Researcher: The target is a MarR family transcriptional regulator from Exiguobacterium.

Target sequence: MTETNTNRAREMMQSFWRVQRVLIRLMHQTAQQNDLTLPQLHGLMMLNEQGAITQKELVQRTRMPKSTLSQSLDGLVEKGLIRRDINPDNRREVVLTIDQSGKRLIEEIERQEEGTEYQLNQILSRLDEDTYHHMITAHQHIADGLNEGLTDCEGVFRHD

Starting minibinder sequence: MSEEAFWFYRTIWSQLRILKKILEDNGALTEEKEKYYENAFSELKEAYKNGDTEGLERVGDKYL

In silico complex, binder last:
């Protein structure tokens, strides 16, 4: 019934909040231990995964304020962790590339026992295979359902 | 204000809005529940205004 449905939504959101509050703290801790801001760590991790990405695409994917991201990228370039180049095929386009030093830093971060990824891997390694797969499948189902509903309800969230 | 505070604020604000919207759509948003979310948003805005990251976390713990 209506009350039962709202209880499940609240349980789910509480579960997400419990995880997210810890993840935010751990990621901030991880960034600070490596002399990075949280946007810098996030951007470096995305570049490590992609190898190269345009600055425009990074702004779109991160949903960070453009000025905040630009300042974070400037800091990463100053540290030599990424390179910023003009696209030789389109001089209006800026391409970001992870430097070898940036890749080494991410590998070091992944091995830090107090770091986010290390701690998550330790926790997840205690789940049996079926539990892990059901969790991932359930999260995907929720994400897909919310994205479809968000598209249909976009006007509701845009009410100014 | 710190980037940590910004991320806490966005996360909590978004989840409160979603929870309130779910109640609205199911016809379960009573006057008492509406006041509950009004208080949550007010406390969240005040903590964010003050740059109070621990206060933001407490708002999330209290209302989510």
């Amino acid at each position: 019934m209506t009350e039962t449905n709202t209880n499940r939504a609240r349980e789910m959101m509480q579960s997400f909040w419990r995880v997210q509050r810890v993840l935010i703290r751990l990621m901030h801790q991880t960034a600070q231990q490596n002399d990075l801001t949280l946007p810098q760590l996030h951007g470096l991790m995305m570049l490590n995964e992609q190898g190269a990405i345009t600055q425009k695409e990074l702004v779109q994917r991160t949903r960070m304020p453009k000025s905040t991201l630009s300042q974070s990228l400037d800091g990463l370039v100053e540290k030599g962790l990424i390179r910023r180049d003009i696209n030789p095929d389109n001089r209006r386009e800026v391409v970001l590339t992870i430097d070898q030093s940036g890749k080494r830093l991410i590998e070091e971060i992944e091995r830090q026992e107090e770091g986010t990824e290390y701690q998550l891997n330790q926790i997840l390694s205690r789940l049996d295979e079926d539990t892990y797969h059901h969790m991932i499948t359930a999260h995907q189902h929720i994400a897909d359902g919310l994205n479809e509903g968000l598209t249909d309800c976009e006007g509701v969230f845009r009410h100014d | 204000m710190s980037e940590e505070a910004f991320w806490f604020y966005r996360t909590i604000w978004s989840q409160l809005r979603i929870l309130k919207k779910i109640l609205e759509d199911n016809g379960a948003l009573t006057e008492e529940k509406e006041k509950y979310y009004e208080n949550a948003f007010s406390e969240l805005k005040e903590a964010y205004k003050n740059g109070d990251t621990e206060g933001l976390e407490r708002v999330g713990d209290k209302y989510l």

Modeller: Every structure and binding outcome discussed here is a computed prediction, not a measurement.

Researcher: The first mutant puts methionine in place of the binder's Leu19, in helix 1, and alanine in place of Gly60, in helix 3. What happens?

Modeller: The starting design, our template, has no reliable placement on the target, so neither old residue has known partners. Predicted binding is essentially unchanged, and the mutant's placement is also uncertain. Neither substitution is kept.

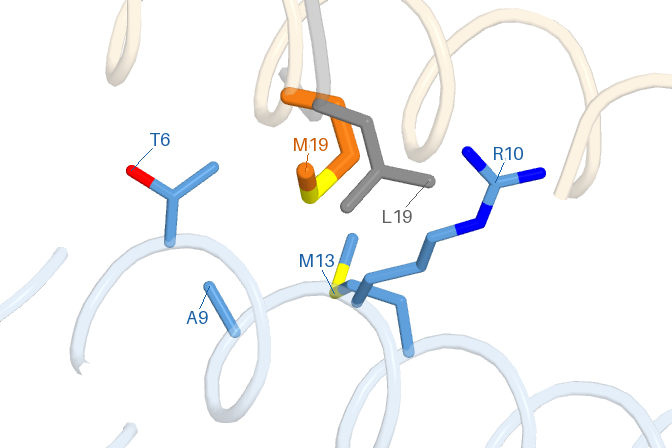
Methionine (orange) in place of binder Leu19 (gray), with target Thr6, Ala9, Arg10 and Met13 (blue). Only one of the repeated predictions is pictured each time, with dashes for its possible hydrogen bonds; the description keeps to bonds found in a majority of the models.

Researcher: What about serine in place of Thr11 and alanine in place of Leu19, both in helix 1?

Modeller: Predicted affinity falls. Both substitutions remove nonpolar surface, but without a dependable pose I can't tie the loss to a contact.

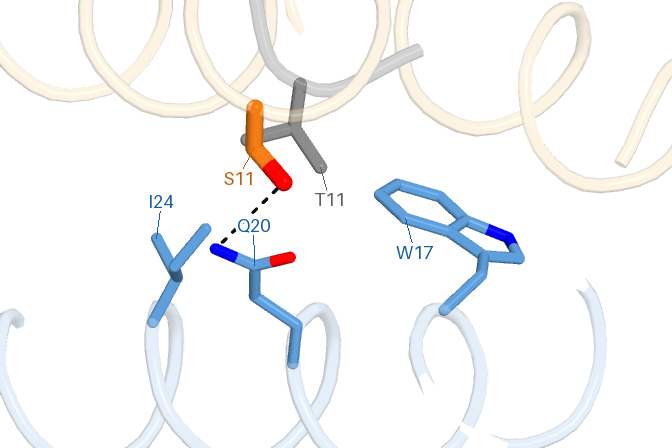
Serine in place of binder Thr11, with target Trp17, Gln20 and Ile24.

Researcher: And glutamate in place of Trp7 with asparagine in place of Thr11, on the same helix?

Modeller: That ranks about level with the template. Making this stretch more polar leaves the binding geometry unresolved.

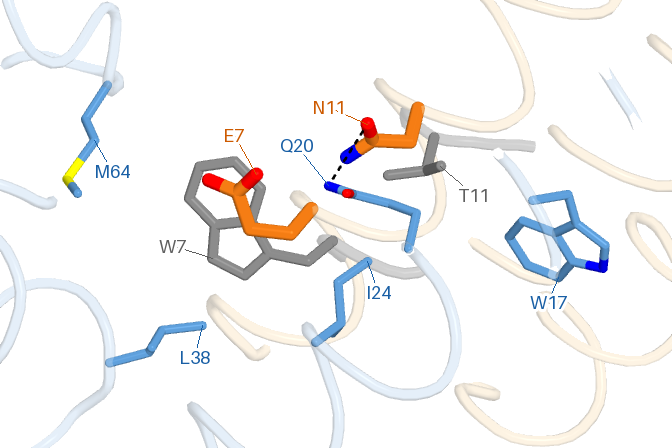
Glutamate and asparagine in place of binder Trp7 and Thr11, with target Trp17, Gln20, Ile24 and Leu38.

Researcher: What does tryptophan in place of Leu64, at the binder's tail, do?

Modeller: It is expected to hurt. The bulky ring may be hard to accommodate, though the modelled complex is too uncertain to show that.

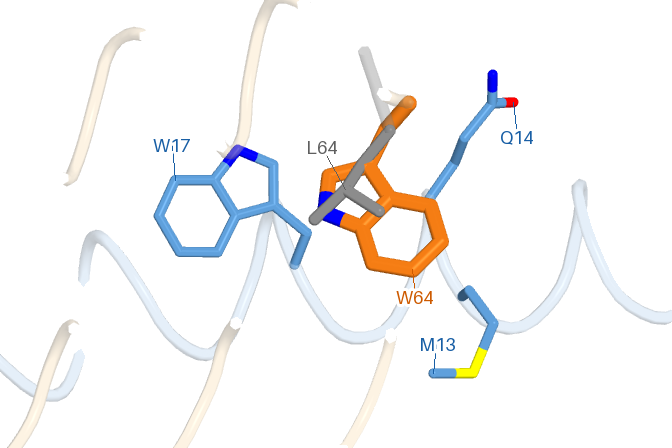
Tryptophan in place of binder Leu64, with target Met13, Gln14 and Trp17.

Researcher: Back in helix 1, how about methionine in place of Ile12 and leucine in place of Lys21?

Modeller: The mutant ranks lower. It trades a branched side chain for a flexible one and loses a positive charge, but no trustworthy contacts explain the drop.

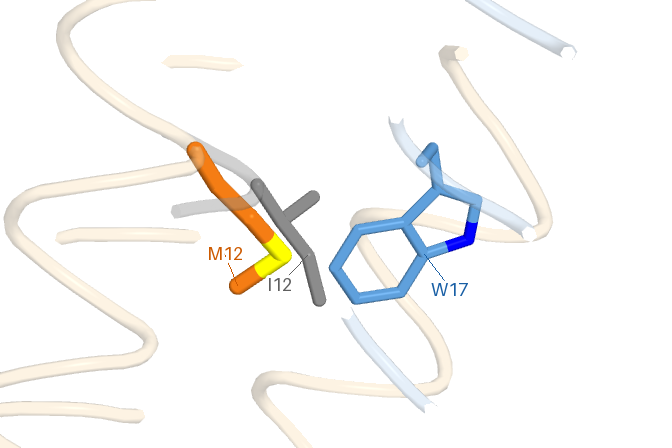
Methionine in place of binder Ile12, with target Trp17.

Researcher: Suppose that helix has leucine in place of Trp7 and valine in place of Ile12.

Modeller: Predicted affinity holds roughly steady. Both side chains shrink while staying hydrophobic, and the binder still finds no clear site.

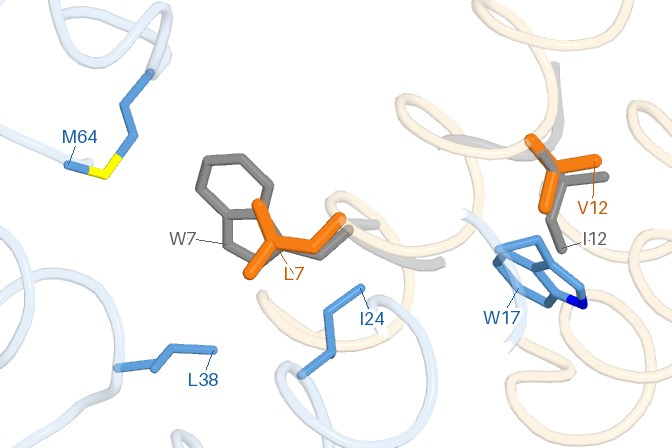
Leucine and valine in place of binder Trp7 and Ile12, with target Trp17, Ile24, Leu38 and Met64.

Researcher: And leucine in place of Trp7 with tyrosine in place of Arg10, a turn away?

Modeller: Predicted binding is reduced. The same leucine appears in the previous, neutral pair, which casts suspicion on the tyrosine, but neither substitution is isolated and the pose remains doubtful.

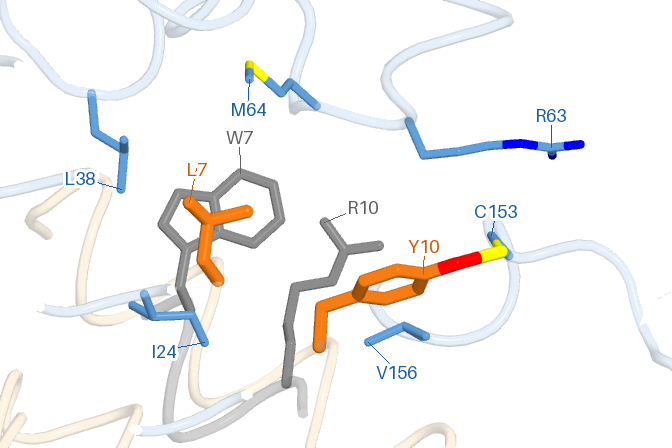
Leucine and tyrosine in place of binder Trp7 and Arg10, with target Ile24, Leu38, Arg63 and Met64.

Researcher: How does helix 1 take isoleucine in place of Thr11 and glutamine in place of Arg17?

Modeller: The ranking hardly moves. Removing a hydroxyl and a charge together yields no convincing interface.

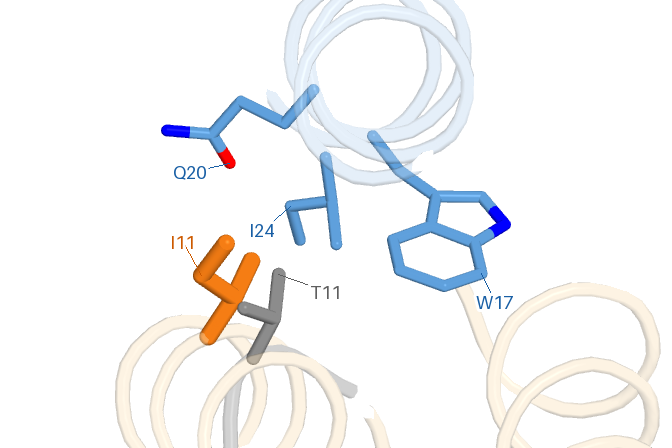
Isoleucine in place of binder Thr11, with target Trp17, Gln20 and Ile24.

Researcher: What of asparagine in place of Ala28, in a binder loop, and glutamine in place of Glu54, in helix 3?

Modeller: Predicted binding is about the same. Both amides could form hydrogen bonds, but I can't assign either a partner.

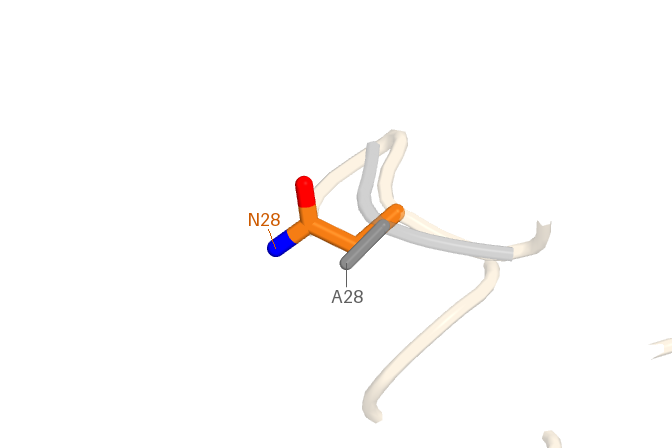
Asparagine in place of binder Ala28, with the old binder laid onto the new pose and no target residue close enough to draw.

Researcher: Next is tryptophan in place of Gln15, in helix 1, with asparagine in place of Leu64, at the tail.

Modeller: The pair is predicted to destabilize the complex. One site gains hydrophobic bulk and the other loses it; with the docking unsettled, either could be responsible.

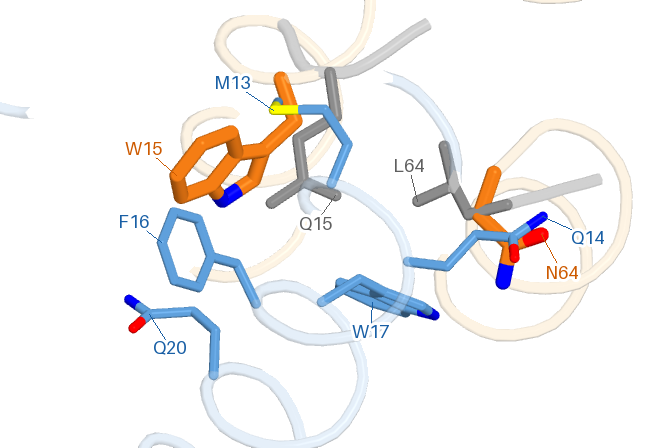
Tryptophan and asparagine in place of binder Gln15 and Leu64, with target Met13, Gln14, Phe16, Trp17 and Gln20.

Researcher: And tyrosine in place of Gln15 alone?

Modeller: It is expected neither to help nor to hurt. This aromatic ring is not enough to give the binder a definite position.

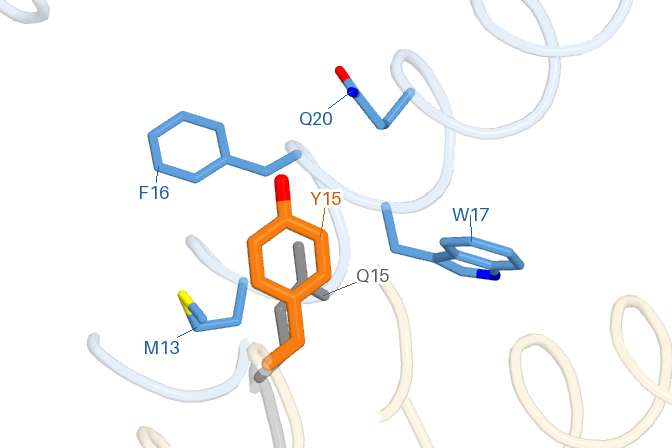
Tyrosine in place of binder Gln15, with target Met13, Phe16, Trp17 and Gln20.

Researcher: What about tryptophan in place of Ile12 and phenylalanine in place of Leu23, both in helix 1?

Modeller: Predicted affinity falls. Two large rings might crowd the binder's own packing, but that is a guess, with no reliable interface to inspect.

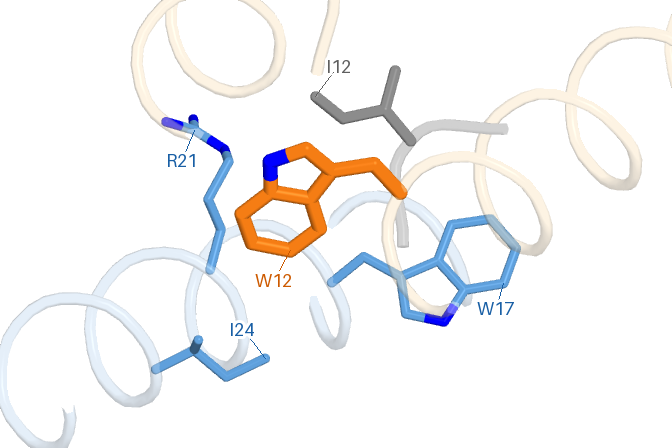
Tryptophan in place of binder Ile12, with target Trp17, Arg21 and Ile24.

Researcher: And serine in place of Thr11 with alanine in place of Leu23?

Modeller: With these smaller side chains the mutant ranks much the same, again without a settled pose. The template is still the starting design.

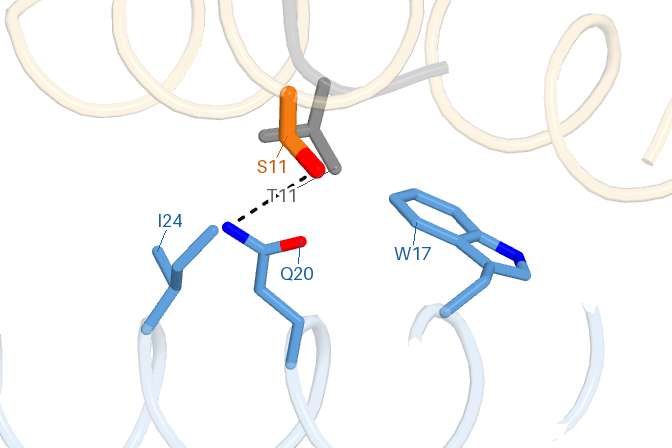
Serine in place of binder Thr11, with target Trp17, Gln20 and Ile24.

Researcher: How about leucine in place of Glu4 and lysine in place of Gln15, both in helix 1?

Modeller: Neither old residue has assignable contacts. Predicted affinity rises, and this mutant becomes the template, now with a defined pose. Binder Leu4 rests against target His28, while Lys15 lies along target Met13, Phe16 and Trp17 and hydrogen bonds to Gln20. Lysine plausibly suits this patch because its long hydrocarbon stem can cover nonpolar surface while its tip stays polar. The substitutions arrive together, so neither gets sole credit.

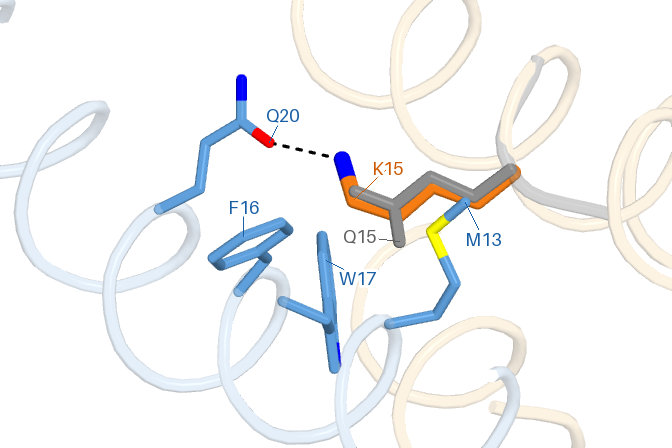
Lysine in place of binder Gln15, with target Met13, Phe16, Trp17 and Gln20.

Researcher: What follows from aspartate in place of Glu3, in helix 1, and glutamate in place of Ala28, in the loop?

Modeller: In the template, Glu3 touches target Pro39, and Ala28 has no consistent partner. Predicted binding is improved, so both substitutions join the template. Asp3 keeps the proline contact, and Glu28 gains a hydrogen bond to target Thr6. The longer, polar side chain may tether the loop, although aspartate, which is often favorable at the start of a helix, could also contribute.

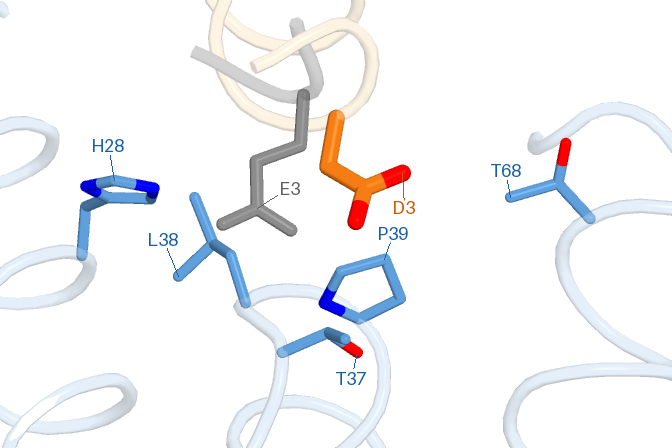
Aspartate in place of binder Glu3, with target His28, Thr37, Leu38 and Pro39.

Researcher: And leucine in place of Phe8, in helix 1?

Modeller: Phe8 nestles among target Trp17, Arg21, Ile24 and Arg25. The mutant ranks lower, so phenylalanine stays. Leucine still reaches the tryptophan and isoleucine but loses both arginines, and a new contact between binder Arg10 and target Arg63 doesn't compensate. The broad, flat ring probably spans a surface that leucine can only partly cover.

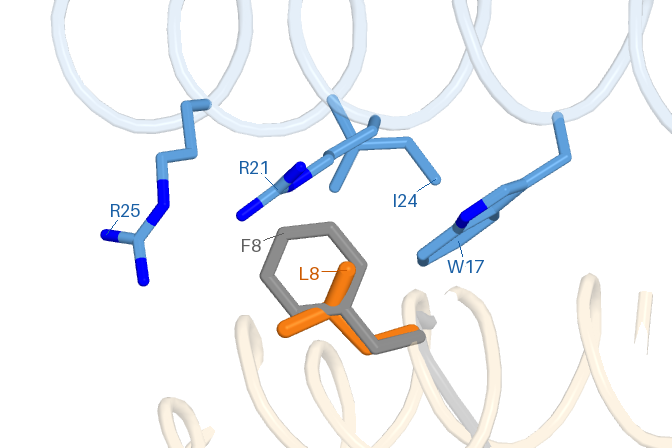
Leucine in place of binder Phe8, with target Trp17, Arg21, Ile24 and Arg25.

Researcher: What about asparagine in place of Leu4, one turn earlier?

Modeller: In the current template, Leu4 sits against target Ile24 and His28. Predicted affinity falls sharply, and leucine is retained. Asparagine touches only the histidine. It is close to leucine in size, so the likely problem is polarity: an amide is a poor partner for the target's hydrophobic Ile24.

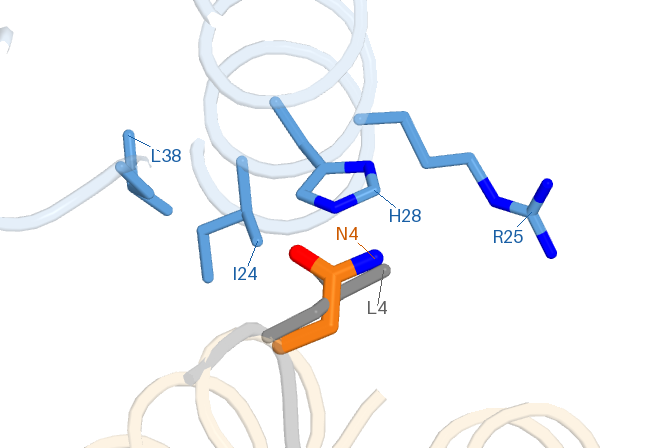
Asparagine in place of binder Leu4, with target Ile24, Arg25, His28 and Leu38.

Researcher: How does tyrosine in place of Trp7, on the same helix, fare?

Modeller: Trp7 contacts target Ile24, Leu38 and His42. The substitution is predicted to stabilize the complex and enters the template. Tyr7 keeps target Ile24 and Leu38, adds Pro39, and hydrogen bonds to His42. Its ring seems to preserve the hydrophobic packing while its hydroxyl offers the histidine a polar partner.

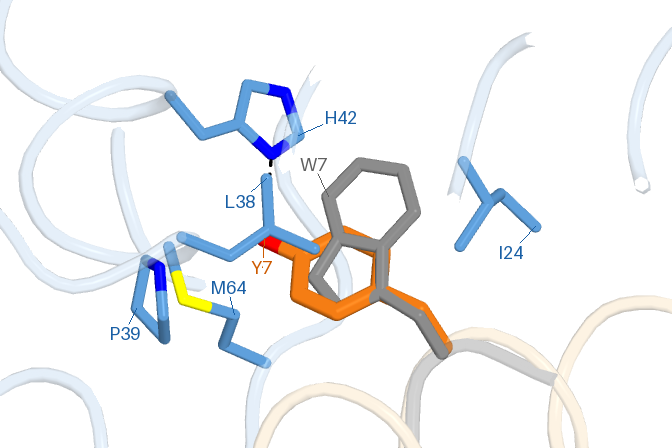
Tyrosine in place of binder Trp7, with target Ile24, Leu38, Pro39 and His42.

Researcher: And tyrosine in place of both Lys15 and Leu19, further along helix 1?

Modeller: Lys15 covers target Met13, Phe16 and Trp17 and bonds to Gln20, while Leu19 meets target Ala9, Arg10 and Met13. Predicted binding is greatly reduced, so the template stands. The tyrosines keep all those partners, and the losses appear elsewhere. Binder Thr11 loses its hydrogen bond to target Gln20, binder Glu57 its packing against target Trp17, and binder Tyr63 its backbone hydrogen bond with target Arg10. The rigid rings may nudge the binder out of position, though I can't separate their effects.

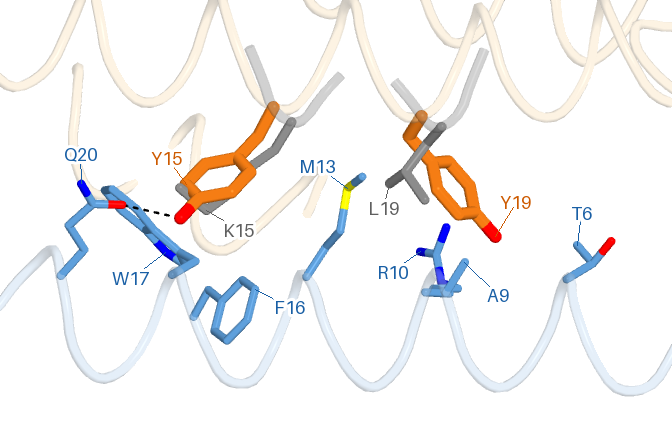
Tyrosines in place of binder Lys15 and Leu19, with target Ala9, Arg10, Met13, Phe16, Trp17 and Gln20.

Researcher: Which design is best overall?

Modeller: The one carrying Asp3, Leu4, Tyr7, Lys15 and Glu28. It ranks far higher than the start, and its interface is predicted with confidence.

Final sequence: MSDLAFYFYRTIWSKLRILKKILEDNGELTEEKEKYYENAFSELKEAYKNGDTEGLERVGDKYL

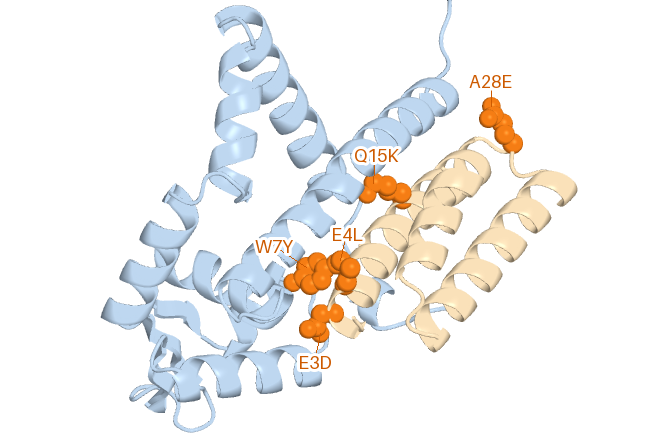
The whole final complex, with the target pale blue, the binder pale orange and side chains that differ from the start as orange spheres.

Researcher: So what does this target want from a binder?

Modeller: The predictions favor an interface carried mainly by helix 1. Around target Ile24, they favor hydrophobic leucine at binder position 4, a phenylalanine ring at 8 that also reaches target Arg21 and Arg25, and tyrosine at 7 to combine packing with a hydrogen bond to target His42. Lysine at 15, across target Met13, Phe16 and Trp17, and glutamate at 28, reaching target Thr6, also fit, though each is supported only as part of a pair.

Helix 3 adds acidic partners in the final model: Glu57 forms salt bridges with target Arg21 and Arg25, and Asp61 pairs with target Arg21 and hydrogen bonds to Trp17. No mutant tests those two positions.

The predictions disfavor a polar amide at binder position 4, trimming the ring at 8 to leucine, and tyrosines at 15 and 19 together, which keep their local contacts while others are lost.